# Side-chain swaps in a nanobody against chaperone NapD

The target was the chaperone NapD from Desulfobulbaceae.

Target sequence: MLVASGYVEVNEESELEQVKATLEADNIEVTEAQGVKIVFLIERDRAGEVKAALDGLKDIPGVRTVYLAYYSLECSDQEKDELLA

Starting nanobody, numbered sequentially along the chain: EVQLVESGGGTVQPGGSLRLSCEVSGTGFISLFAGWDRQAPGKQRELVATILINGRTRYADSVKGRFAISRDKDKNTVYLEMNNLKPEDTAVYYCDVITLNLEYGYSPRSWGQGTQVTVSS

This is the structural model for those sequences.
């Protein structure tokens, strides 16, 4: 399991709920929301899936910036074997 | 700014149990990650157990089934219950946290000063 967490900053507070709904529809957990900031948690089995989710955050309508606070690249032994194949 | 206070270490016989505690204090933070590292003399520091903001836990293979991490949100305290302790578990155990300050937008990783666990006959 690989993890990324941080927050997105939305352009306006009025956009908060729509951006939150978009994150949840993309299977990205929202753990807190305060003002224009939404705290996210991304958990995926593969590093490429985490990276894809992170890269997509900037493309969500209403997102101004993305701040990544924590990022784990630990791979299972099985995932390491698959990458080497 | 957050401060970490570890407690609960000590000396026990093989097969014994200990419960470590880590109080996380400070203002204006959210705990994204909390866990325990350990370092034995002459060995590299290793991550022993973690608990994420959503409650999901993960353990090093060497402690699975023997150790349990938990969190008391009301007390801002993270616990490590250690059972069936072995001499190989002898180490300094460090509370290991990543917090997020939404007001200022920074996320320090912090470790405590450590608590000694010694397993010997």
């Amino acid at each position: 399991m690989l993890v990324a967490s941080g927050y997105v900053e939305v352009n306006e507070e009025s956009e908060l709920e729509q951006v939150k709904a978009t994150l949840e529809a993309d299977n990205i957990e929202v753990t807190e929301a305060q003002g224009v900031k939404i705290v996210f948690l991304i958990e995926r089995d593969r590093a490429g899936e985490v990276k894809a989710a992170l890269d997509g955050l900037k493309d969500i309508p209403g997102v101004r910036t993305v701040y990544l606070a924590y990022y784990s690249l630990e791979c299972s032994d099985q995932e390491k074997d698959e990458l080497l194949a | 700014e957050v401060q970490l206070v570890e407690s609960g270490g000590g000396t026990v016989q093989p097969g014994g149990s200990l419960r470590l505690s880590c109080e996380v204090s400070g203002t204006g933070f959210i705990s994204l990650f909390a866990g325990w590292d350990r370092q034995a003399p002459g060995k590299q520091r290793e991550l022993v157990a973690t608990i994420l903001i959503n409650g999901r836990t993960r353990y090093a293979d060497s402690v699975k089934g023997r150790f349990a991490i938990s969190r008391d949100k009301d007390k801002n305290t993270v616990y490590l219950e250690m059972n069936n302790l072995k001499p190989e578990d002898t180490a300094v155990y460090y509370c290991d946290v990543i917090t997020l300050n939404l007001e200022y937008g920074y996320s320090p990783r912090s470790w405590g000063q450590g608590t000694q666990v010694t397993v010997s006959s």

All structures and binding changes here came from a computational model assessing predicted interfaces, and none was measured.

## Round 1: I98A

The predicted binding outlook for I98A was negative. In the binder's CDR3 loop, I98 had rested against the target's Y70, and with alanine there the model found no reliable pose. The shorter side chain may have left that aromatic ring poorly covered. The starting sequence remained the working design.

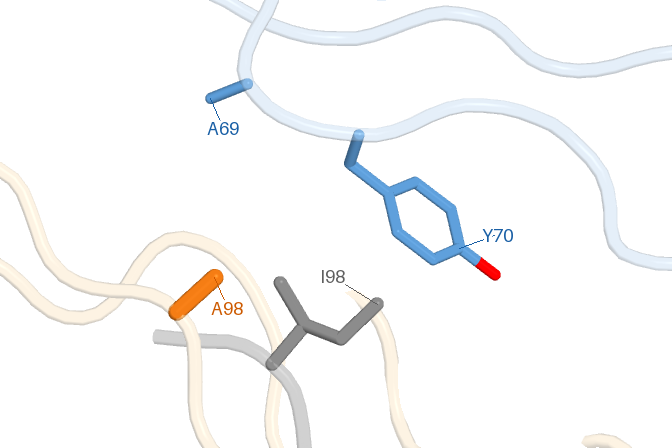
I98A beside target A69 and Y70, with the old side chain gray, the new one orange and target residues blue. Each close-up shows one of several predicted models, with close polar atoms joined by dashes; the description keeps to bonds found in a majority of the models.

## Round 2: L102N

The L102N variant was predicted to bind worse than the working design. Leucine at this CDR3 position had nestled among target Y7, Q34, K37 and V39, with a backbone hydrogen bond to K37. Asparagine gave no dependable pose, perhaps because its polar amide suited the ring and aliphatic carbons there poorly. Leucine stayed.

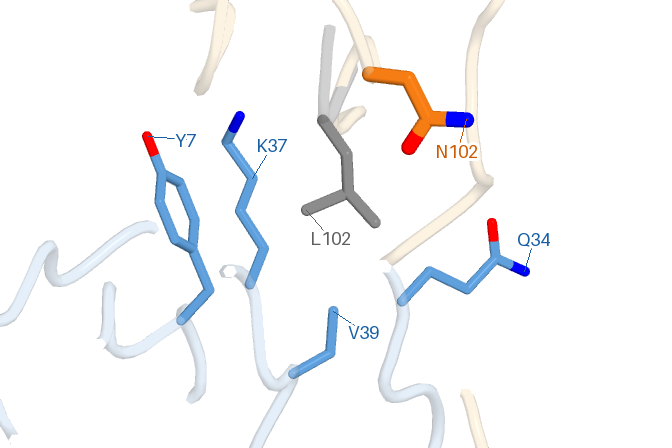
L102N with target Y7, Q34, K37 and V39.

## Round 3: R58F

The sequence containing R58F was predicted to bind more loosely. In CDR2, R58 had hydrogen-bonded to the backbone of target M1 and formed a salt bridge with target E74. Phenylalanine could supply neither interaction, which may explain why the binder could no longer be placed with confidence. The swap was dropped.

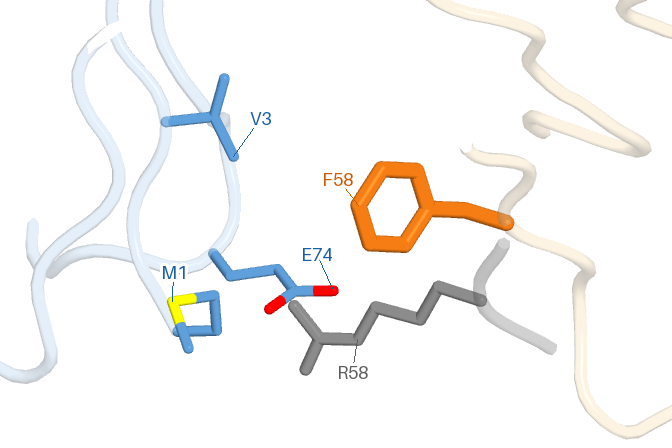
R58F with target M1, V3 and E74.

## Round 4: F33V+R58Y+I98A+Y104L

Compared with the working design, F33V+R58Y+I98A+Y104L produced far tighter predicted binding. V33 in CDR1 and A98 in CDR3 both touched target Y70, as their larger predecessors had. Y58 gave up arginine's bonds to target M1 and E74, instead lying against M1 and hydrogen-bonding to target E43. Position 104 in CDR3 had no stable contact before or after.

Elsewhere, binder L32 reached target S5 and binder L52 reached target L41 and E43, while binder L102 lost its backbone bond to K37. No single swap could be credited from this round, and I98A, unfavorable alone, evidently behaved differently in company. This variant became the working design.

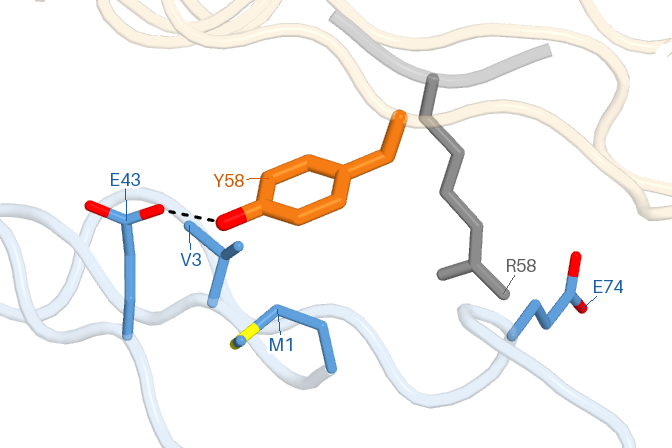
R58Y with target M1, V3, E43 and E74.

## Round 5: L102Q+E103N+Y106F+S107L

The computed outlook for L102Q+E103N+Y106F+S107L was strongly negative. Of these CDR3 residues, E103 and Y106 had only grazed the target. L102, however, had occupied the patch around target Y7, and S107 had held target Y67 through packing and both backbone and side-chain hydrogen bonds. No credible pose emerged, plausibly because leucine's nonpolar surface and serine's hydroxyl went together. The set was discarded.

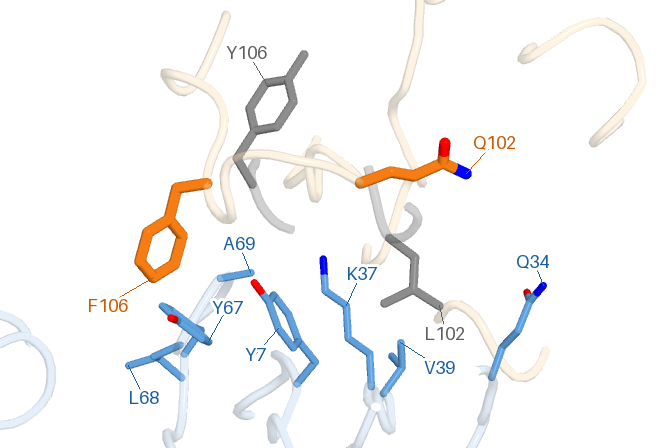
L102Q and Y106F with target residues including Y7, K37, V39 and Y67.

## Round 6: S31H

The S31H variant was expected to bind about as well as the working design. Neither residue at this CDR1 position engaged the target consistently. In CDR3, L102 and E103 gained backbone hydrogen bonds to target K37 and S107 met target A69, while G105 lost its backbone bond to target Y7. These shifts brought no clear advantage, so serine stayed.

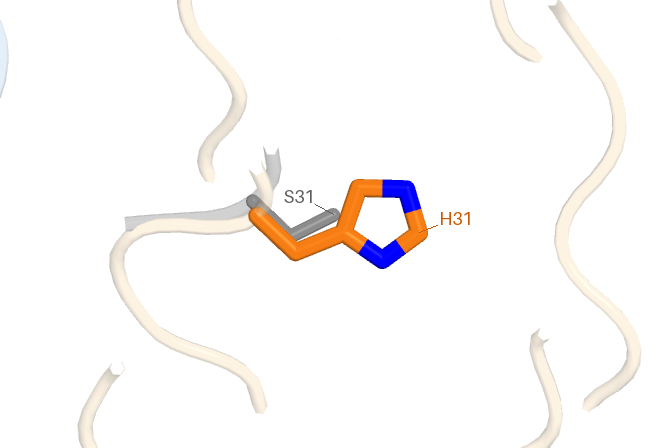
S31H, with no target residue near enough to be drawn.

## Round 7: V33Y+N54H+G105Y+S107W

The sequence containing V33Y+N54H+G105Y+S107W was predicted to bind far more loosely, and its pose was unresolved. V33 had touched target Y70, and N54 in CDR2 had hydrogen-bonded to target E29 and E43. G105 and S107 had bonded to target Y7 and Y67, respectively. Every swap put a ring in place of a smaller residue, so crowding was a plausible cause. None was kept.

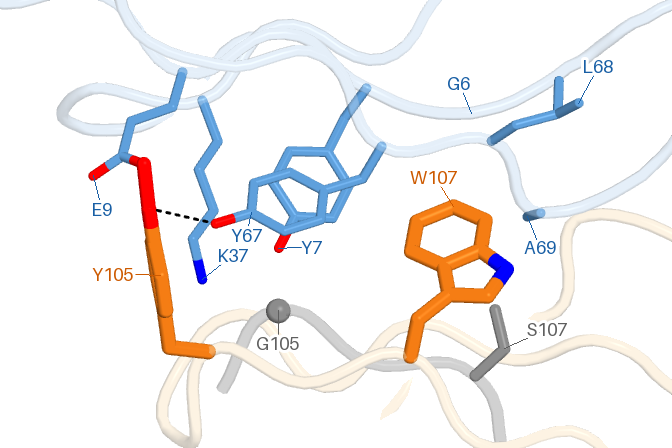
S107W and G105Y with target residues including Y7, K37, Y67 and A69.

## Round 8: Y58R

Compared with the working design, Y58R produced looser predicted binding. The restored arginine still lay against target M1 and replaced tyrosine's hydrogen bond to E43 with a salt bridge. Binder R56 gained a salt bridge to target E29 but stopped packing against E43, and binder L102 regained its backbone bond to K37.

Added charge pairing therefore did not help, perhaps because flexible arginine fitted less snugly than a rigid ring. This reversal showed that Y58 contributed to the working design, and it was retained.

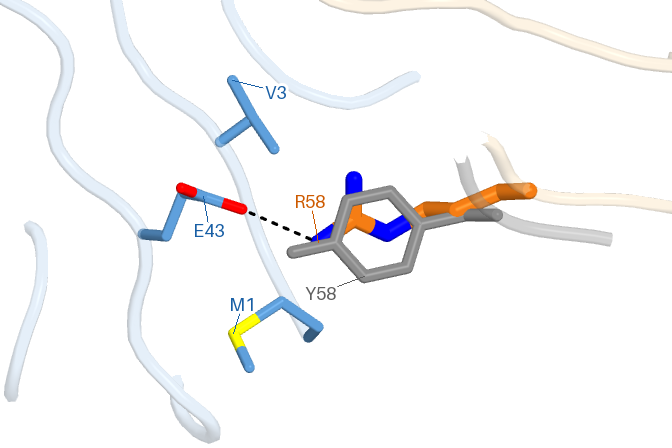
Y58R with target M1, V3 and E43.

## Round 9: L32G+I53Q+R56G+Y58Q

The modelled outlook for L32G+I53Q+R56G+Y58Q was strongly negative. The glycines removed L32's contact with target S5 and R56's salt bridge to target E43. Q53 in CDR2 stayed against target T31 and added a hydrogen bond to S5, while Q58 touched M1 without bonding to E43.

The pose shifted, separating binder L100 from target Y67 and binder L102 from target Y7 and Q34. The new hydrogen bond apparently could not offset these losses, and the working design stood.

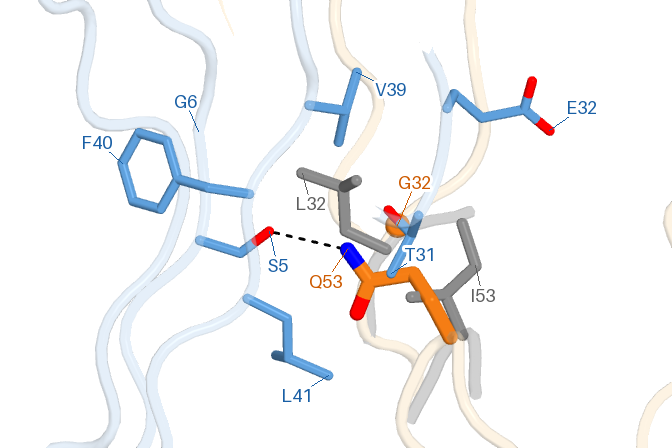
I53Q and L32G with target residues including S5, T31, V39 and L41.

## Round 10: Y58L

The Y58L variant was predicted to bind far worse. Tyrosine had combined packing against target M1 with a hydrogen bond to E43, whereas leucine yielded no trustworthy pose. A purely nonpolar branch beside the glutamate may have been a poor match. Tyrosine stayed.

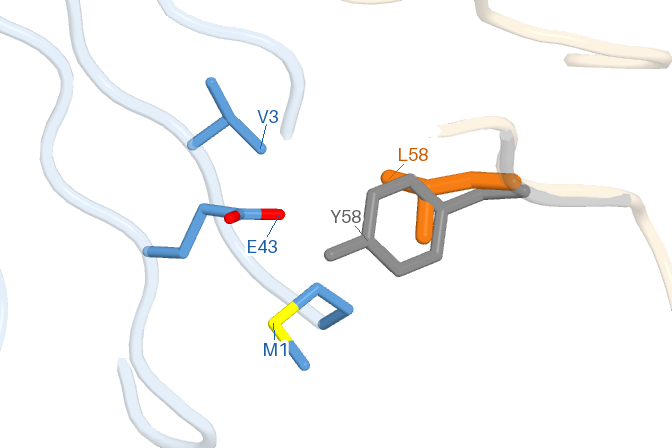
Y58L with target M1, V3 and E43.

## Round 11: Y58A

The sequence containing Y58A was predicted to bind more loosely and was set aside. Alanine kept neither of tyrosine's contacts. Binder L52 also lost target L41, and binder S107 lost its side-chain hydrogen bond to target Y67. The penalty was milder than leucine's, suggesting that an empty space here cost less than an ill-suited side chain.

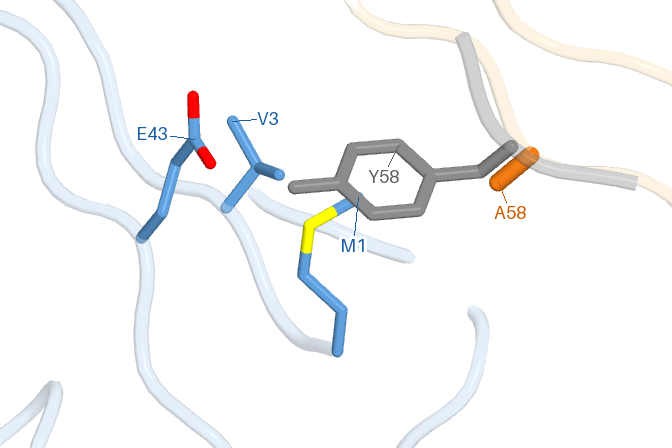
Y58A with target M1, V3 and E43.

## Round 12: L102Q

Compared with the working design, L102Q produced far looser predicted binding. Without leucine against target Y7, Q34, K37 and V39, the model settled on no pose. This swap alone could thus have accounted for round 5. Together with L102N, it suggested that the patch disfavored polar amides, and leucine was kept.

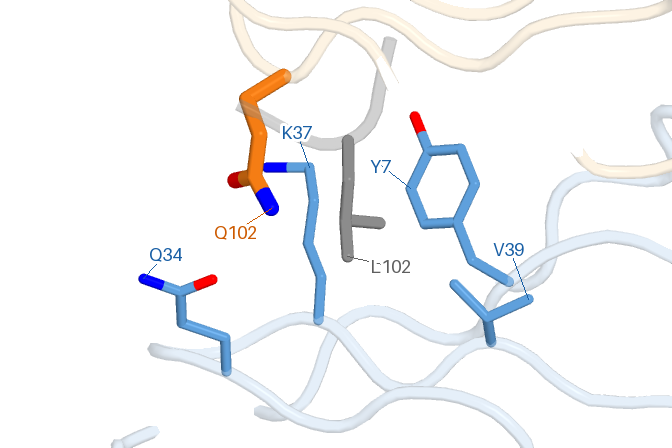
L102Q with target Y7, Q34, K37 and V39.

## Round 13: L32G+R56V+Y58R+L102Y

The predicted outlook for L32G+R56V+Y58R+L102Y was strongly negative. The swaps removed side chains that had engaged target S5, E43, M1 and the Y7 patch, and the resulting placement was too uncertain to interpret. Y58R had already been unfavorable alone, but the others' shares could not be separated. The working design was unchanged.

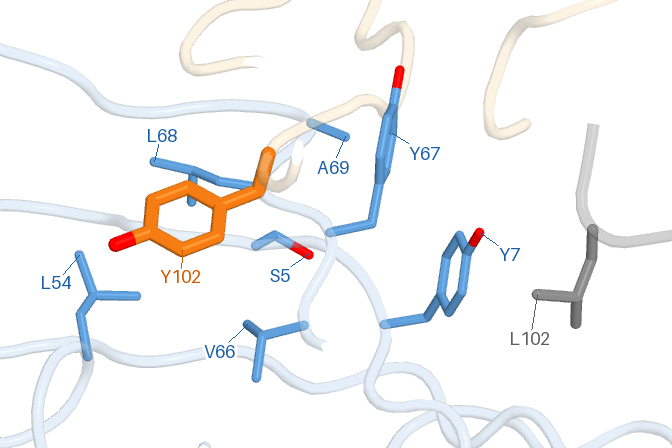
L102Y, with the variant laid onto the earlier design's pose, near target residues including S5, Y7, Y67 and A69.

## Round 14: P108L

The P108L variant was predicted to bind better, and it became the working design. Neither residue at this CDR3 position made lasting contact with the target. Binder L102 and E103 gained backbone hydrogen bonds to target K37 and binder S107 reached target A69, while binder L100 left target Y67.

Removing proline's backbone constraint may have let the loop settle more comfortably. However, the same new contacts had appeared with S31H without benefit, so they did not fully explain the gain.

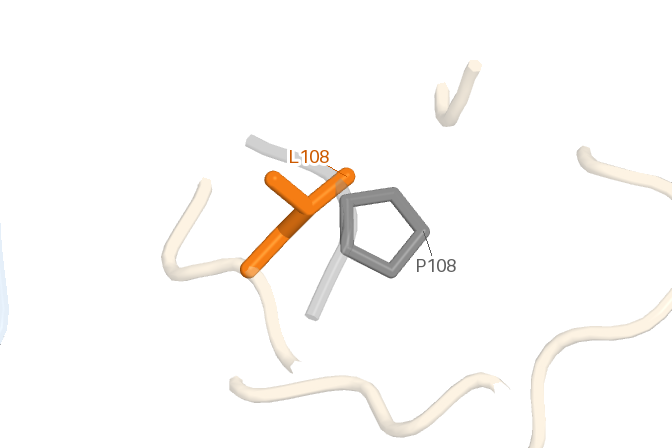
P108L, with the old binder laid onto the new pose and no target residue near enough to be drawn.

## Round 15: G105Y

The sequence containing G105Y was predicted to bind more loosely. Glycine had only brushed target Y7, K37 and Y67, whereas tyrosine leaned on K37 and hydrogen-bonded to it. Binder L100 recovered target Y67, but binder E103 lost its backbone bond to K37. The loop may have needed glycine's small size or flexibility more than extra contacts, and glycine stayed.

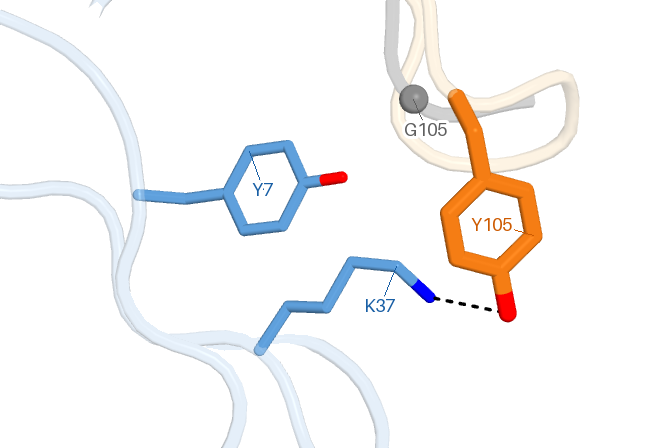
G105Y with target Y7 and K37.

## Round 16: Y58M+G105V+S107V+R109M

Compared with the working design, Y58M+G105V+S107V+R109M produced far looser predicted binding, with no convincing pose. The hydroxyls through which Y58 and S107 had bonded to target E43 and Y67 were gone, and valine probably stiffened the loop at 105. R109 in CDR3 had only skimmed target Y70. Any of these changes could have contributed, and none was carried forward.

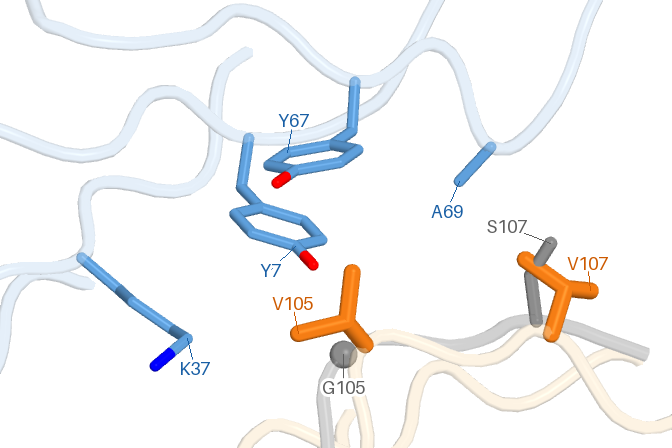
S107V and G105V with target Y7, K37, Y67 and A69.

## Round 17: I30R+L32Q+R56N+A98W

The computed outlook for I30R+L32Q+R56N+A98W was strongly negative. In CDR1, R30 added a salt bridge to isoleucine's packing against target E32, and Q32 hydrogen-bonded to target S5. N56 traded the salt bridge with target E43 for a hydrogen bond and packing, while W98 covered target A69 as well as Y70.

Binder L100 and L102 also reached target V39 and E32, respectively, though E103 lost its backbone bond to K37. These mostly richer contacts did not explain the decline. The set was rejected.

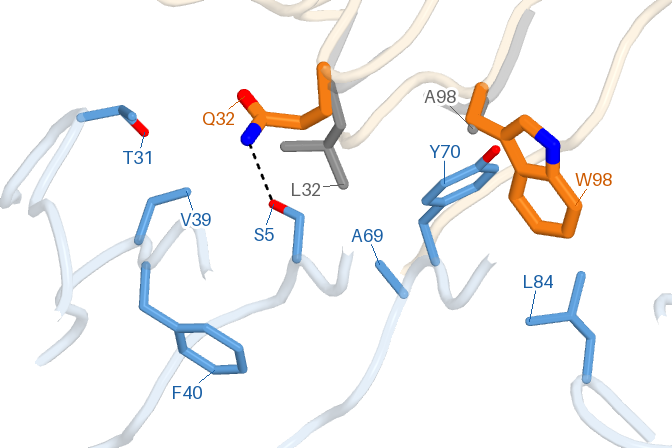
L32Q and A98W with target residues including S5, V39, A69 and Y70.

## Round 18: L32D

The L32D variant was expected to bind far worse. Leucine had lain lightly against target S5, V39 and A69, and aspartate left the binder without a reliable pose. Shielding a charge from water against this largely nonpolar surface was likely costly, so leucine stayed.

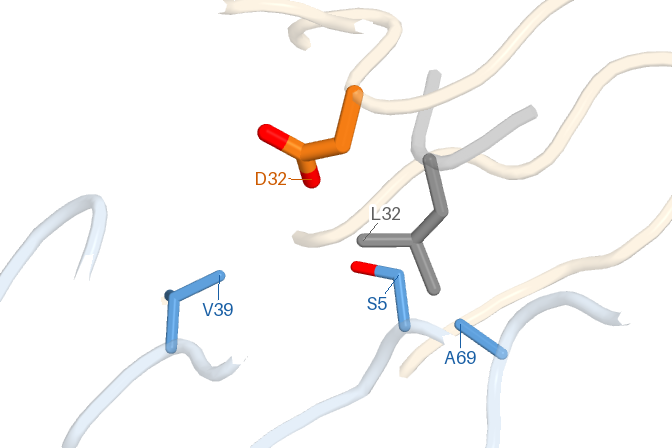
L32D with target S5, V39 and A69.

## The resulting design and the target's preferences

The best design came from round 14 and carried F33V+R58Y+I98A+Y104L+P108L. It was predicted to bind far better than the start, with moderate confidence in its interface.

Final sequence: EVQLVESGGGTVQPGGSLRLSCEVSGTGFISLVAGWDRQAPGKQRELVATILINGRTYYADSVKGRFAISRDKDKNTVYLEMNNLKPEDTAVYYCDVATLNLELGYSLRSWGQGTQVTVSS

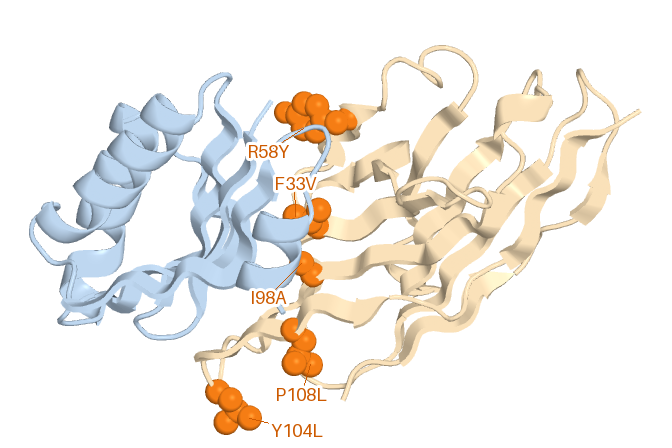
The whole final complex, with the target pale blue, the binder pale orange and side chains that differ from the start as orange spheres.

The predictions favored a binder that covered the target's strands with nonpolar side chains and placed polar groups against its glutamates. The clearest preferences were leucine at binder position 102, against target Y7, Q34, K37 and V39, and tyrosine at 58, offering a ring to target M1 and a hydroxyl to E43. Small V33 and A98 suited target Y70 within the combination that introduced them. In CDR3, glycine at 105 and leucine in place of proline at 108 were preferred.

Other binder residues carried contacts but were never swapped alone: N54 and R56 by target E29 and E43, S107 bonding to target Y67, and nonpolar I30, L52, I53 and L100 against the strands.

The predictions argued against polar amides at 102, aspartate at 32, tyrosine at 105, and shortening Y58 or removing its hydrogen-bonding ability. Extra contacts, even salt bridges, did not reliably improve predicted binding.